Nanobody design against a DUF7352 domain from Listeriaceae

A tryptophan near the start of the target chain is the most distinctive residue of this site, a large aromatic ring on a face built mostly of strands. The target is a DUF7352 domain-containing protein from Listeriaceae, and the binder is a 122-residue nanobody. Every structure and outcome here is computed, and none is measured.

Target sequence: MNWKIYKYELEIKDSQTIDVPAESVVLSIKNQHEKPVLYVLSDLDCERKGYIRIECRGTGHPCTGTEPFEIVETVLLDDGNLVFHFFTHRMPIPYRQSIS

Starting nanobody: QVQLQESGGGLVQAGGSLRLSCAASGRTEFLNLMGWFRQAPGKEREFVAAVIWSSGRIYNADSVKGRFTISRDNAKNTVSLQMNSLKPEDTAVYYCAAVVIDVEADESPLYWGQGTQVTVSS

Backbone model:
């Protein structure tokens, strides 16, 4: 196995997908150089493929169609004048345990 | 720069338990994930468990599901791994790992501790 962190620039749109190795962990979405960037920890030796479904919504807008999701990140762009909420869901879903 | 220090390893009989801890120090303000990998003699390092720092979301490898529990300590920047029902095949050096995501940096390296030996005898 060979785990590394990858970055993927995202578009500002309601829905998109990013192809990744099946053995991947969604880390976060951050503002890097005024672009929303998805960070993913992936096993480069994994030949099976999966994808990450990403939904984006503005503040105060309905969140229909965003579930289920693993991570919600809010990204501020244009010095905070633009606020976007990103919902991510990796497929296939890795095992999850209750948060306690 | 982040430094990781593991503790809690040792020798235990099959069916027993151990609790590992890992403390992160240094530039930890952008800590995103902490977790555990392990490496048995003659094998590649494999993922065991991790927690996403902001959300508390937990990931476990299939081989340890139901036996190992990862948790965040109330102490800052500390993660623990409770290992129950230990088997001889769990024998390995256990490495703490951390991911730091700094949006001003071009790279987001994976940091490793020095490792702690866990030996499970039959």
């Amino acid at each position: 196995m060979n785990w590394k962190i990858y970055k993927y620039e995202l578009e500002i749109k309601d829905s998109q997908t990013i192809d990744v190795p099946a053995e991947s962990v969604v880390l976060s979405i951050k503002n890097q150089h005024e672009k929303p960037v998805l960070y993913v920890l992936s096993d480069l030796d994994c030949e099976r493929k999966g994808y990450i479904r990403i939904e984006c919504r503005g503040t105060g807008h309905p969140c229909t169609g965003t579930e289920p999701f693993e991570i919600v990140e809010t990204v501020l762009l244009d010095d905070g004048n633009l606020v976007f909420h990103f919902f991510t869901h990796r497929m296939p879903i890795p095992y999850r345990q209750s948060i306690s | 720069q982040v430094q990781l220090q593991e503790s809690g390893g040792g020798l235990v009989q099959a069916g027993g338990s151990l609790r590992l801890s890992c403390a992160a120090s240094g530039r930890t303000e952008f800590l995103n994930l902490m977790g555990w990998f392990r490496q048995a003699p003659g094998k590649e390092r494999e993922f065991v468990a991790a927690v996403i720092w902001s959300s508390g979301r937990i990931y476990n490898a299939d081989s340890v599901k139901g036996r190992f529990t990862i948790s965040r300590d109330n102490a800052k920047n500390t993660v623990s791994l409770q290992m129950n029902s230990l088997k001889p095949e769990d024998t390995a050096v256990y490495y703490c790992a951390a991911v730091v995501i700094d949006v001003e940096a071009d790279e987001s390296p994976l940091y490793w501790g020095q490792g702690t030996q866990v030996t499970v005898s039959s």

Numbering runs sequentially along each chain, without an antibody scheme. At the start, the binder's framework residues Phe37 and Phe47 lie against that tryptophan, target Trp3. CDR1 meets target Leu27, CDR2 reaches Val25, Leu27 and Glu70, and CDR3 spreads over Ile5, Lys7, Tyr39 and the stretch from Leu27 to Gln32. The starting design is the initial running best.

Trial 1 makes Leu33→Asn in CDR1, and predicted affinity is lower. The leucine rests against target Leu27, while the asparagine variant cannot be placed on the target reliably. A polar amide may be a poor substitute for that nonpolar contact in these surroundings. The edit is dropped.

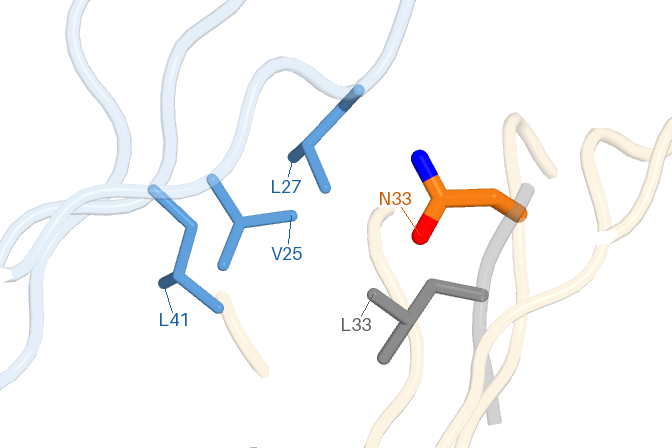
Leu33→Asn near target Val25, Leu27 and Leu41, with the old side chain gray, the new one orange and target residues blue. Here and below, any dashes link polar atoms that lie close in one sampled model; the text goes by what most predictions agree on, which may be fewer bonds.

Trial 2, Leu110→Gln in CDR3, leaves predicted affinity about the same. The leucine only grazes target Trp3 and Ile5, whereas glutamine hydrogen bonds to the Trp3 backbone. The binder shifts, gaining contacts with target Trp3, Val25 and Arg90 but losing the hydrogen bond from its Asn32 to the Leu27 backbone. Gains and losses seem to cancel, and Leu110 stays.

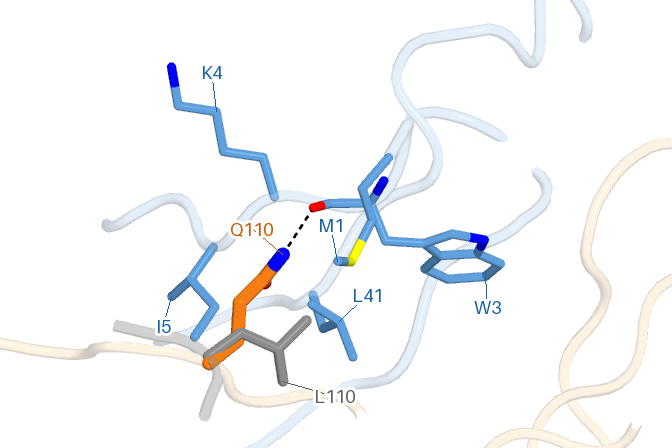
Leu110→Gln beside target Trp3, Ile5 and Leu41.

Trial 3 makes Ser108→Ala in CDR3, which is computed to be favorable. Serine touches target Ile5, and alanine sits against Tyr39. Removing the hydroxyl probably suits this largely nonpolar spot. Binder Arg45, Arg57 and Val103 gain contacts with target Met1, Ile71 and Gln32 respectively, although binder Asn32 lets go of Leu27. The Ala108 design becomes the running best.

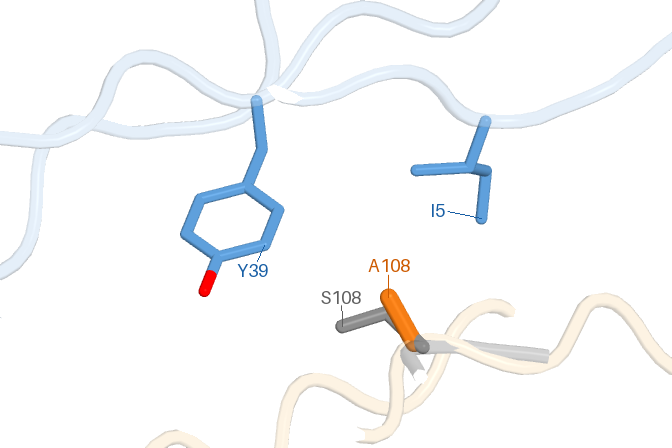
Ser108→Ala with target Ile5 and Tyr39.

Trial 4 applies Leu33→Asn to the Ala108 design, and the variant is expected to be a much weaker binder. The leucine's contact with target Leu27 again gives way to a complex too uncertain to interpret. Ala108 evidently does not make this substitution tolerable, so the leucine is kept.

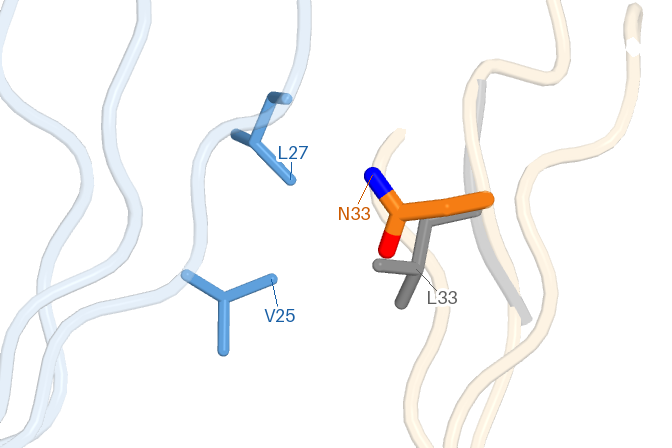
Leu33→Asn near target Val25 and Leu27, with the variant overlaid on the earlier design's pose.

In trial 5, Asp106→Phe in CDR3 gives far lower predicted affinity. In the running best, the aspartate forms a salt bridge with target Lys7 and a hydrogen bond with Gln32. Phenylalanine can make neither, and no dependable binding position emerges. Replacing a compact carboxylate with a bulky ring likely removes a polar anchor. Asp106 remains.

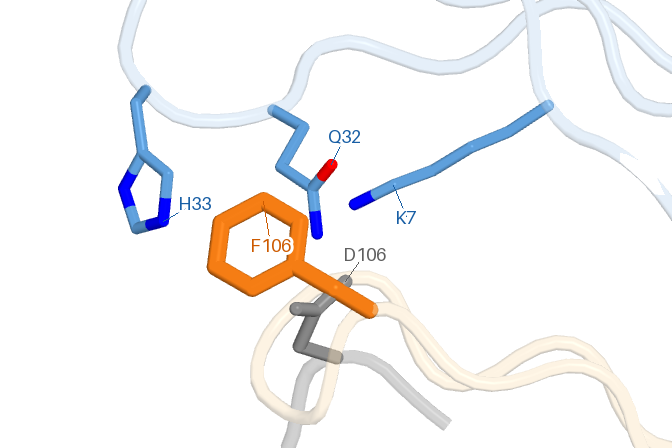
Asp106→Phe near target Lys7, Gln32 and His33, with the variant overlaid on the earlier design's pose.

Trial 6 combines Arg57→Ser and Tyr59→Met in CDR2 with Val103→Arg and Pro109→Thr in CDR3, and the set is computed to be unfavorable. Ser57 gives up the arginine's salt bridge and hydrogen bond with target Glu70, along with its contact with Ile71. Met59 keeps target Val25 and reaches Arg90, but lacks the tyrosine's hydrogen bond to the Val26 backbone. Val103 lies against target Lys30 and Gln32 and bonds to Gln32 through its backbone, whereas Arg103 merely brushes Gln32. Position 109 stays marginal. The loss cannot be assigned to one edit, and none is kept.

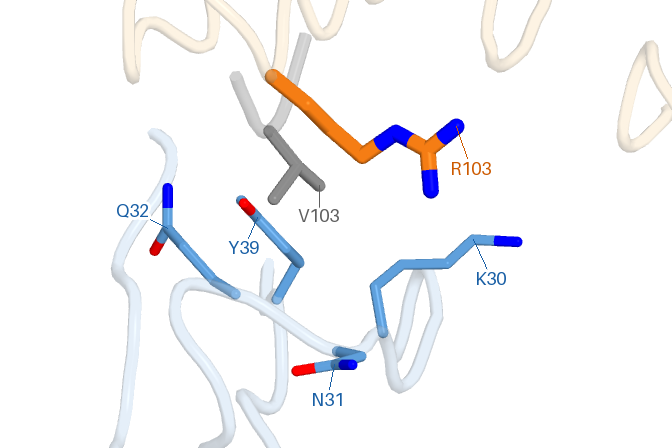
Val103→Arg beside target Lys30, Asn31, Gln32 and Tyr39.

Trial 7 makes Arg57→Tyr in CDR2, and predicted affinity is higher. The salt bridge and hydrogen bond to target Glu70 disappear, but the ring still lies against Glu70 and Ile71. Binder Asn32 regains its hold on Leu27, and binder Trp112 meets target Met1. Broad surface contact may serve this position better than charge pairing. Tyr57 joins Ala108 in the running best.

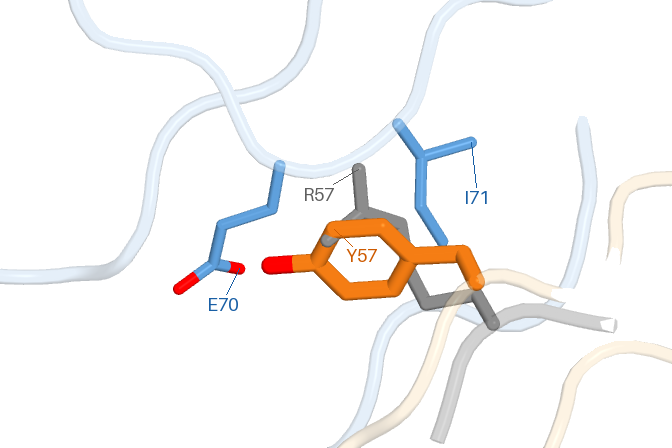
Arg57→Tyr against target Glu70 and Ile71.

With Asn32→Tyr in CDR1, trial 8 is expected to yield a far weaker binder. The asparagine touches target Leu27 and hydrogen bonds to its backbone, while the tyrosine variant has no trustworthy placement. The Ala108 design manages without those contacts, so the ring's bulk may matter more than the lost bond. Asn32 is retained.

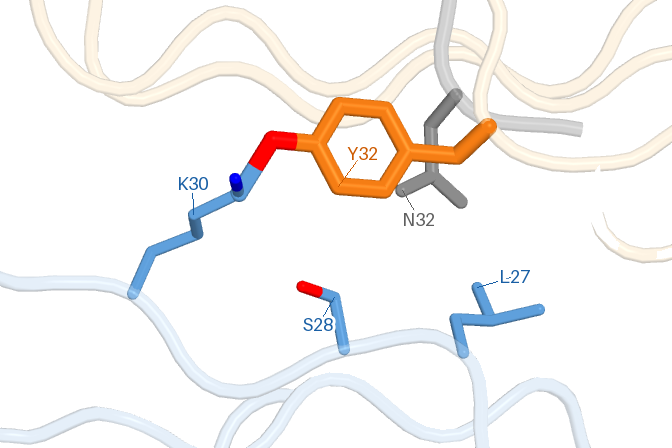
Asn32→Tyr near target Leu27, Ser28 and Lys30.

Trial 9 brings together Leu33→Phe, Tyr57→Arg, Ile101→Leu and Ala108→Pro, and predicted affinity is much lower. Phe33 extends from target Leu27 to Val25 and Leu41, but the other positions lose ground. Arg57 only skims target Glu70 and Ile71, Leu101 keeps Tyr39 without Lys30, and Pro108 keeps Ile5 without Tyr39. Binder Asn32 and Arg45 also lose their hydrogen bonds to target Leu27 and Trp3. Reversing trial 7 plausibly contributes, though the edits cannot be separated. All are discarded.

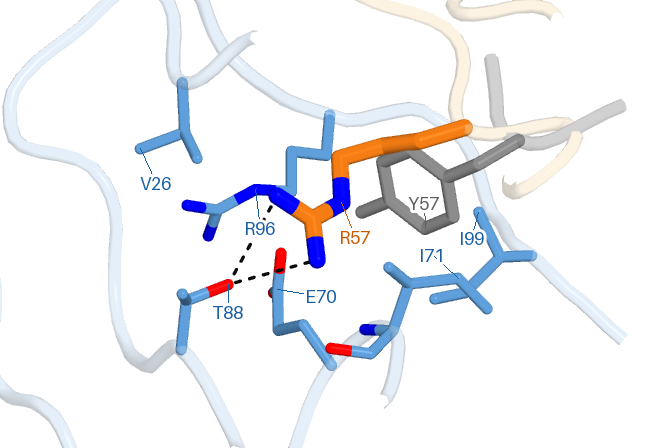
Tyr57→Arg with target Val26, Glu70 and Ile71 among the surrounding residues.

Trial 10 makes Tyr59→His in CDR2, which is computed to be strongly unfavorable. The tyrosine touches target Val25 and Ile71 and hydrogen bonds to the Val26 backbone. Histidine keeps Ile71 and meets Arg90, but loses Val25 and Val26. Binder Asn32 and Trp112 also come away from the target. In this setting, the shorter ring seems unable to replace the tyrosine's reach, and the edit is dropped.

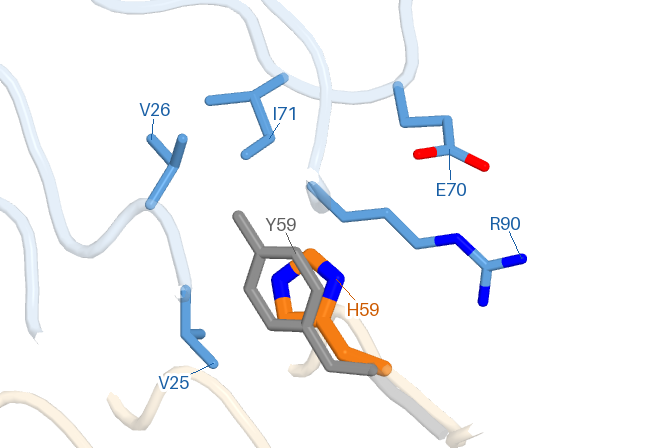
Tyr59→His among target Val25, Val26, Glu70, Ile71 and Arg90.

Trial 11, Tyr59→Trp, is expected to give a weaker binder. The larger ring touches target Val25 and Met91, without the Ile71 contact or the Val26 hydrogen bond. The nanobody moves, bringing its Ile52 and Tyr57 against target Arg90 while its Asn32 and Leu33 leave Leu27. The new CDR2 contacts apparently do not repay these losses, so Tyr59 stays.

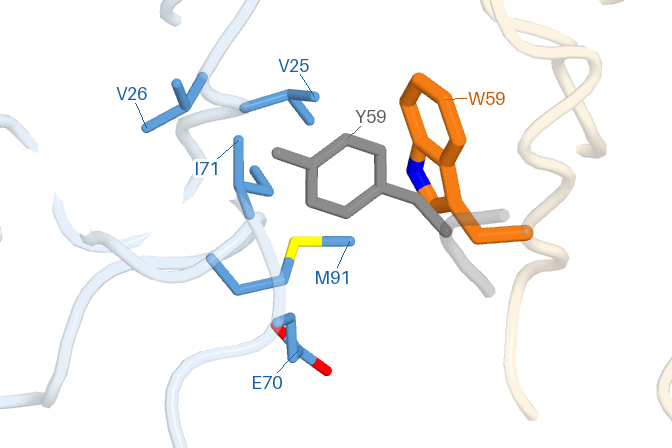
Tyr59→Trp among target Val25, Val26, Glu70, Ile71 and Met91.

In trial 12, Leu33→Val in CDR1 leads to much lower predicted affinity. Valine still touches target Leu27, but the binder repositions. Its Ile58 and Tyr59 engage target Arg90, while its Asn32 loses Leu27 and its Trp112 loses Met1. The shorter, branched side chain may seat CDR1 differently, though the contacts do not explain so large a drop. The running best is unchanged.

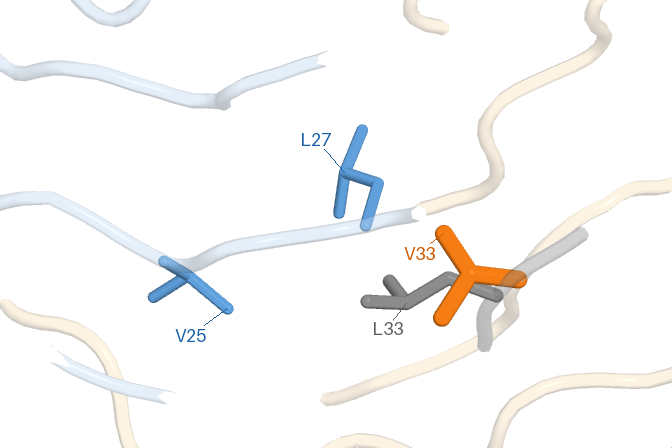
Leu33→Val beside target Val25 and Leu27.

Trial 13 makes Tyr59→Phe, and the edit is computed to be unfavorable. Only the hydroxyl is removed, yet both the Val26 hydrogen bond and the Ile71 contact go, leaving the ring against target Val25 and Arg90. As with tryptophan, CDR2 moves onto Arg90 and CDR1 leaves Leu27. This suggests that the hydroxyl helps hold this design in position. Tyrosine is kept.

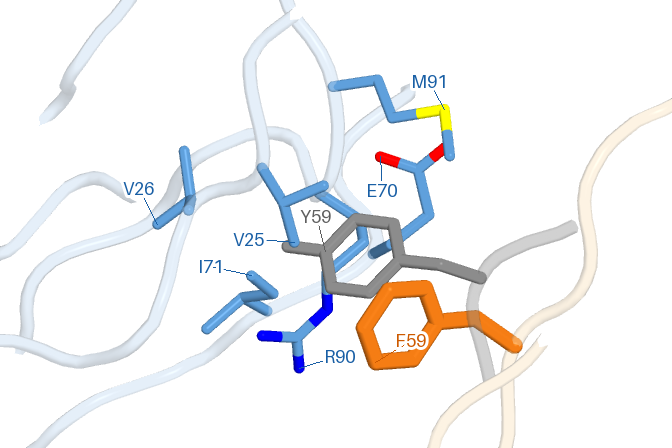
Tyr59→Phe among target Val25, Val26, Ile71, Arg90 and Met91.

For Tyr59→Val in trial 14, predicted affinity is lower. Valine touches target Val25, Arg90 and Met91 but offers no side-chain hydrogen bond to Val26, and binder Asn32 separates from Leu27. Nonpolar contact alone appears insufficient to replace the tyrosine in this background. The edit is not carried forward.

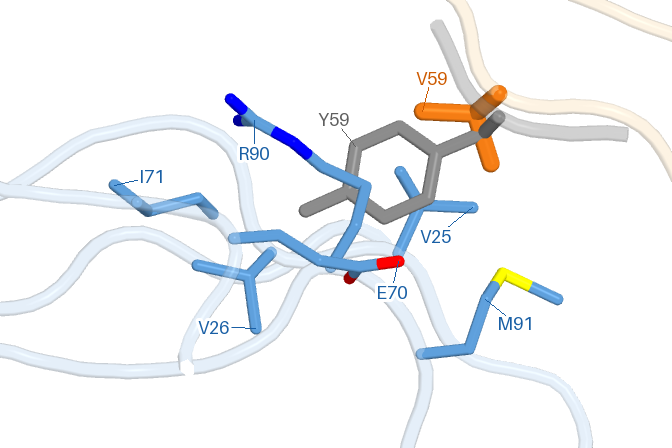
Tyr59→Val among target Val25, Val26, Ile71, Arg90 and Met91.

Trial 15 combines Leu33→Asn, Trp53→Met, Tyr59→His and Pro109→Asn, and the variant is expected to be a stronger binder. Asn33 keeps the leucine's contact with target Leu27 and adds a hydrogen bond to its backbone. Binder Asn32 no longer presses against Leu27, but keeps its own backbone bond there and gains one to target Lys30. His59 trades target Val26 and Ile71 for Arg90 and Met91 while retaining Val25. Binder Ile58 bonds to Arg90 through its backbone, and binder Ile52 leaves Leu27. Position 53 has no lasting target contact before or after, and position 109 still only grazes Ile5.

Asn33 and His59 are each computed to be unfavorable when tried alone, so their value appears to depend on context. The new CDR1 hydrogen bonds may support an arrangement that no longer needs Tyr59, but no single edit can take the credit. All four enter the running best.

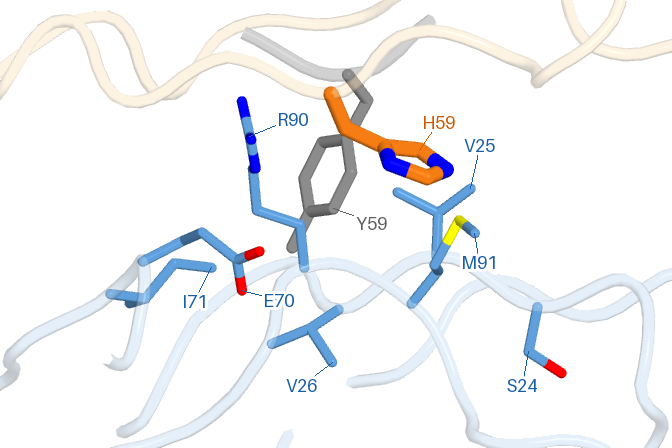
Tyr59→His among target Val25, Val26, Ile71, Arg90 and Met91.

Trial 16 makes Ile52→Val and Ile58→Val in CDR2 with Ile101→Glu and Asp106→Glu in CDR3, and predicted affinity is far lower. In the running best, Ile52 touches target Ile71, Ile58 bonds to Arg90, Ile101 lies against Lys30 and Tyr39, and Asp106 pairs with Lys7 and Gln32. The variant yields no credible complex. A charge at the nonpolar position 101 or a longer acid at 106 could be responsible, but neither is isolated. The set is dropped.

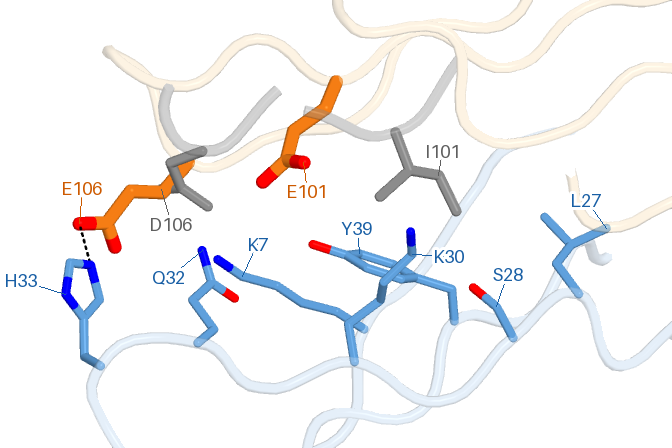
Ile101→Glu and Asp106→Glu near target Lys7, Lys30, Gln32 and Tyr39.

The best design overall comes from trial 15 and carries Asn33, Met53, Tyr57, His59, Ala108 and Asn109. Its predicted affinity is far higher than that of the start, with moderate confidence in the modelled interface.

Final nanobody: QVQLQESGGGLVQAGGSLRLSCAASGRTEFLNNMGWFRQAPGKEREFVAAVIMSSGYIHNADSVKGRFTISRDNAKNTVSLQMNSLKPEDTAVYYCAAVVIDVEADEANLYWGQGTQVTVSS

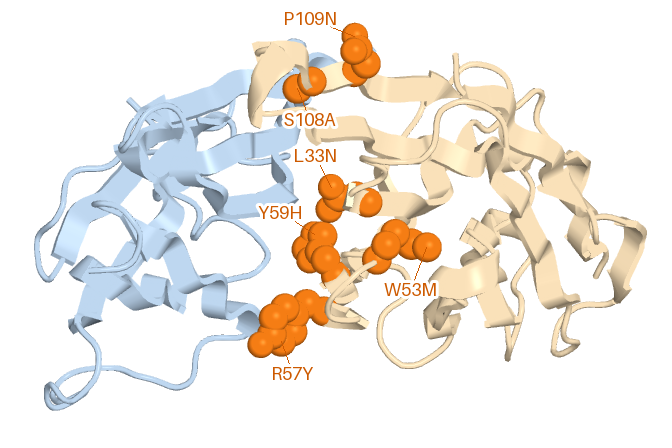
The final complex, with the target pale blue, the binder pale orange and side chains that differ from the start as orange spheres.

The predictions favor a binder that covers this target's nonpolar face and secures it with well-placed polar groups. Binder Phe37, Phe47 and Leu110 surround target Trp3, while Val99, Ile101 and Val103 cover Ile5, Leu27, Lys30, Tyr39 and Gln32, although these framework and CDR3 contacts are mostly untested individually. The single edits support a small nonpolar side chain at binder position 108, tyrosine over arginine at 57 against target Glu70 and Ile71, and aspartate at 106 facing Lys7 and Gln32.

Around target Leu27 and Val25, the predictions favor treating binder positions 33 and 59 together. With Leu33, position 59 does best as tyrosine, bonded to the Val26 backbone. The better-predicted arrangement has Asn32 and Asn33 bonded to the Leu27 backbone and His59 against Val25, Arg90 and Met91, accompanied by Met53 and Asn109. The changes to avoid are bulky rings at 32 or 106, valine at 33, and lone substitutions of Leu33 or Tyr59 like those tried here.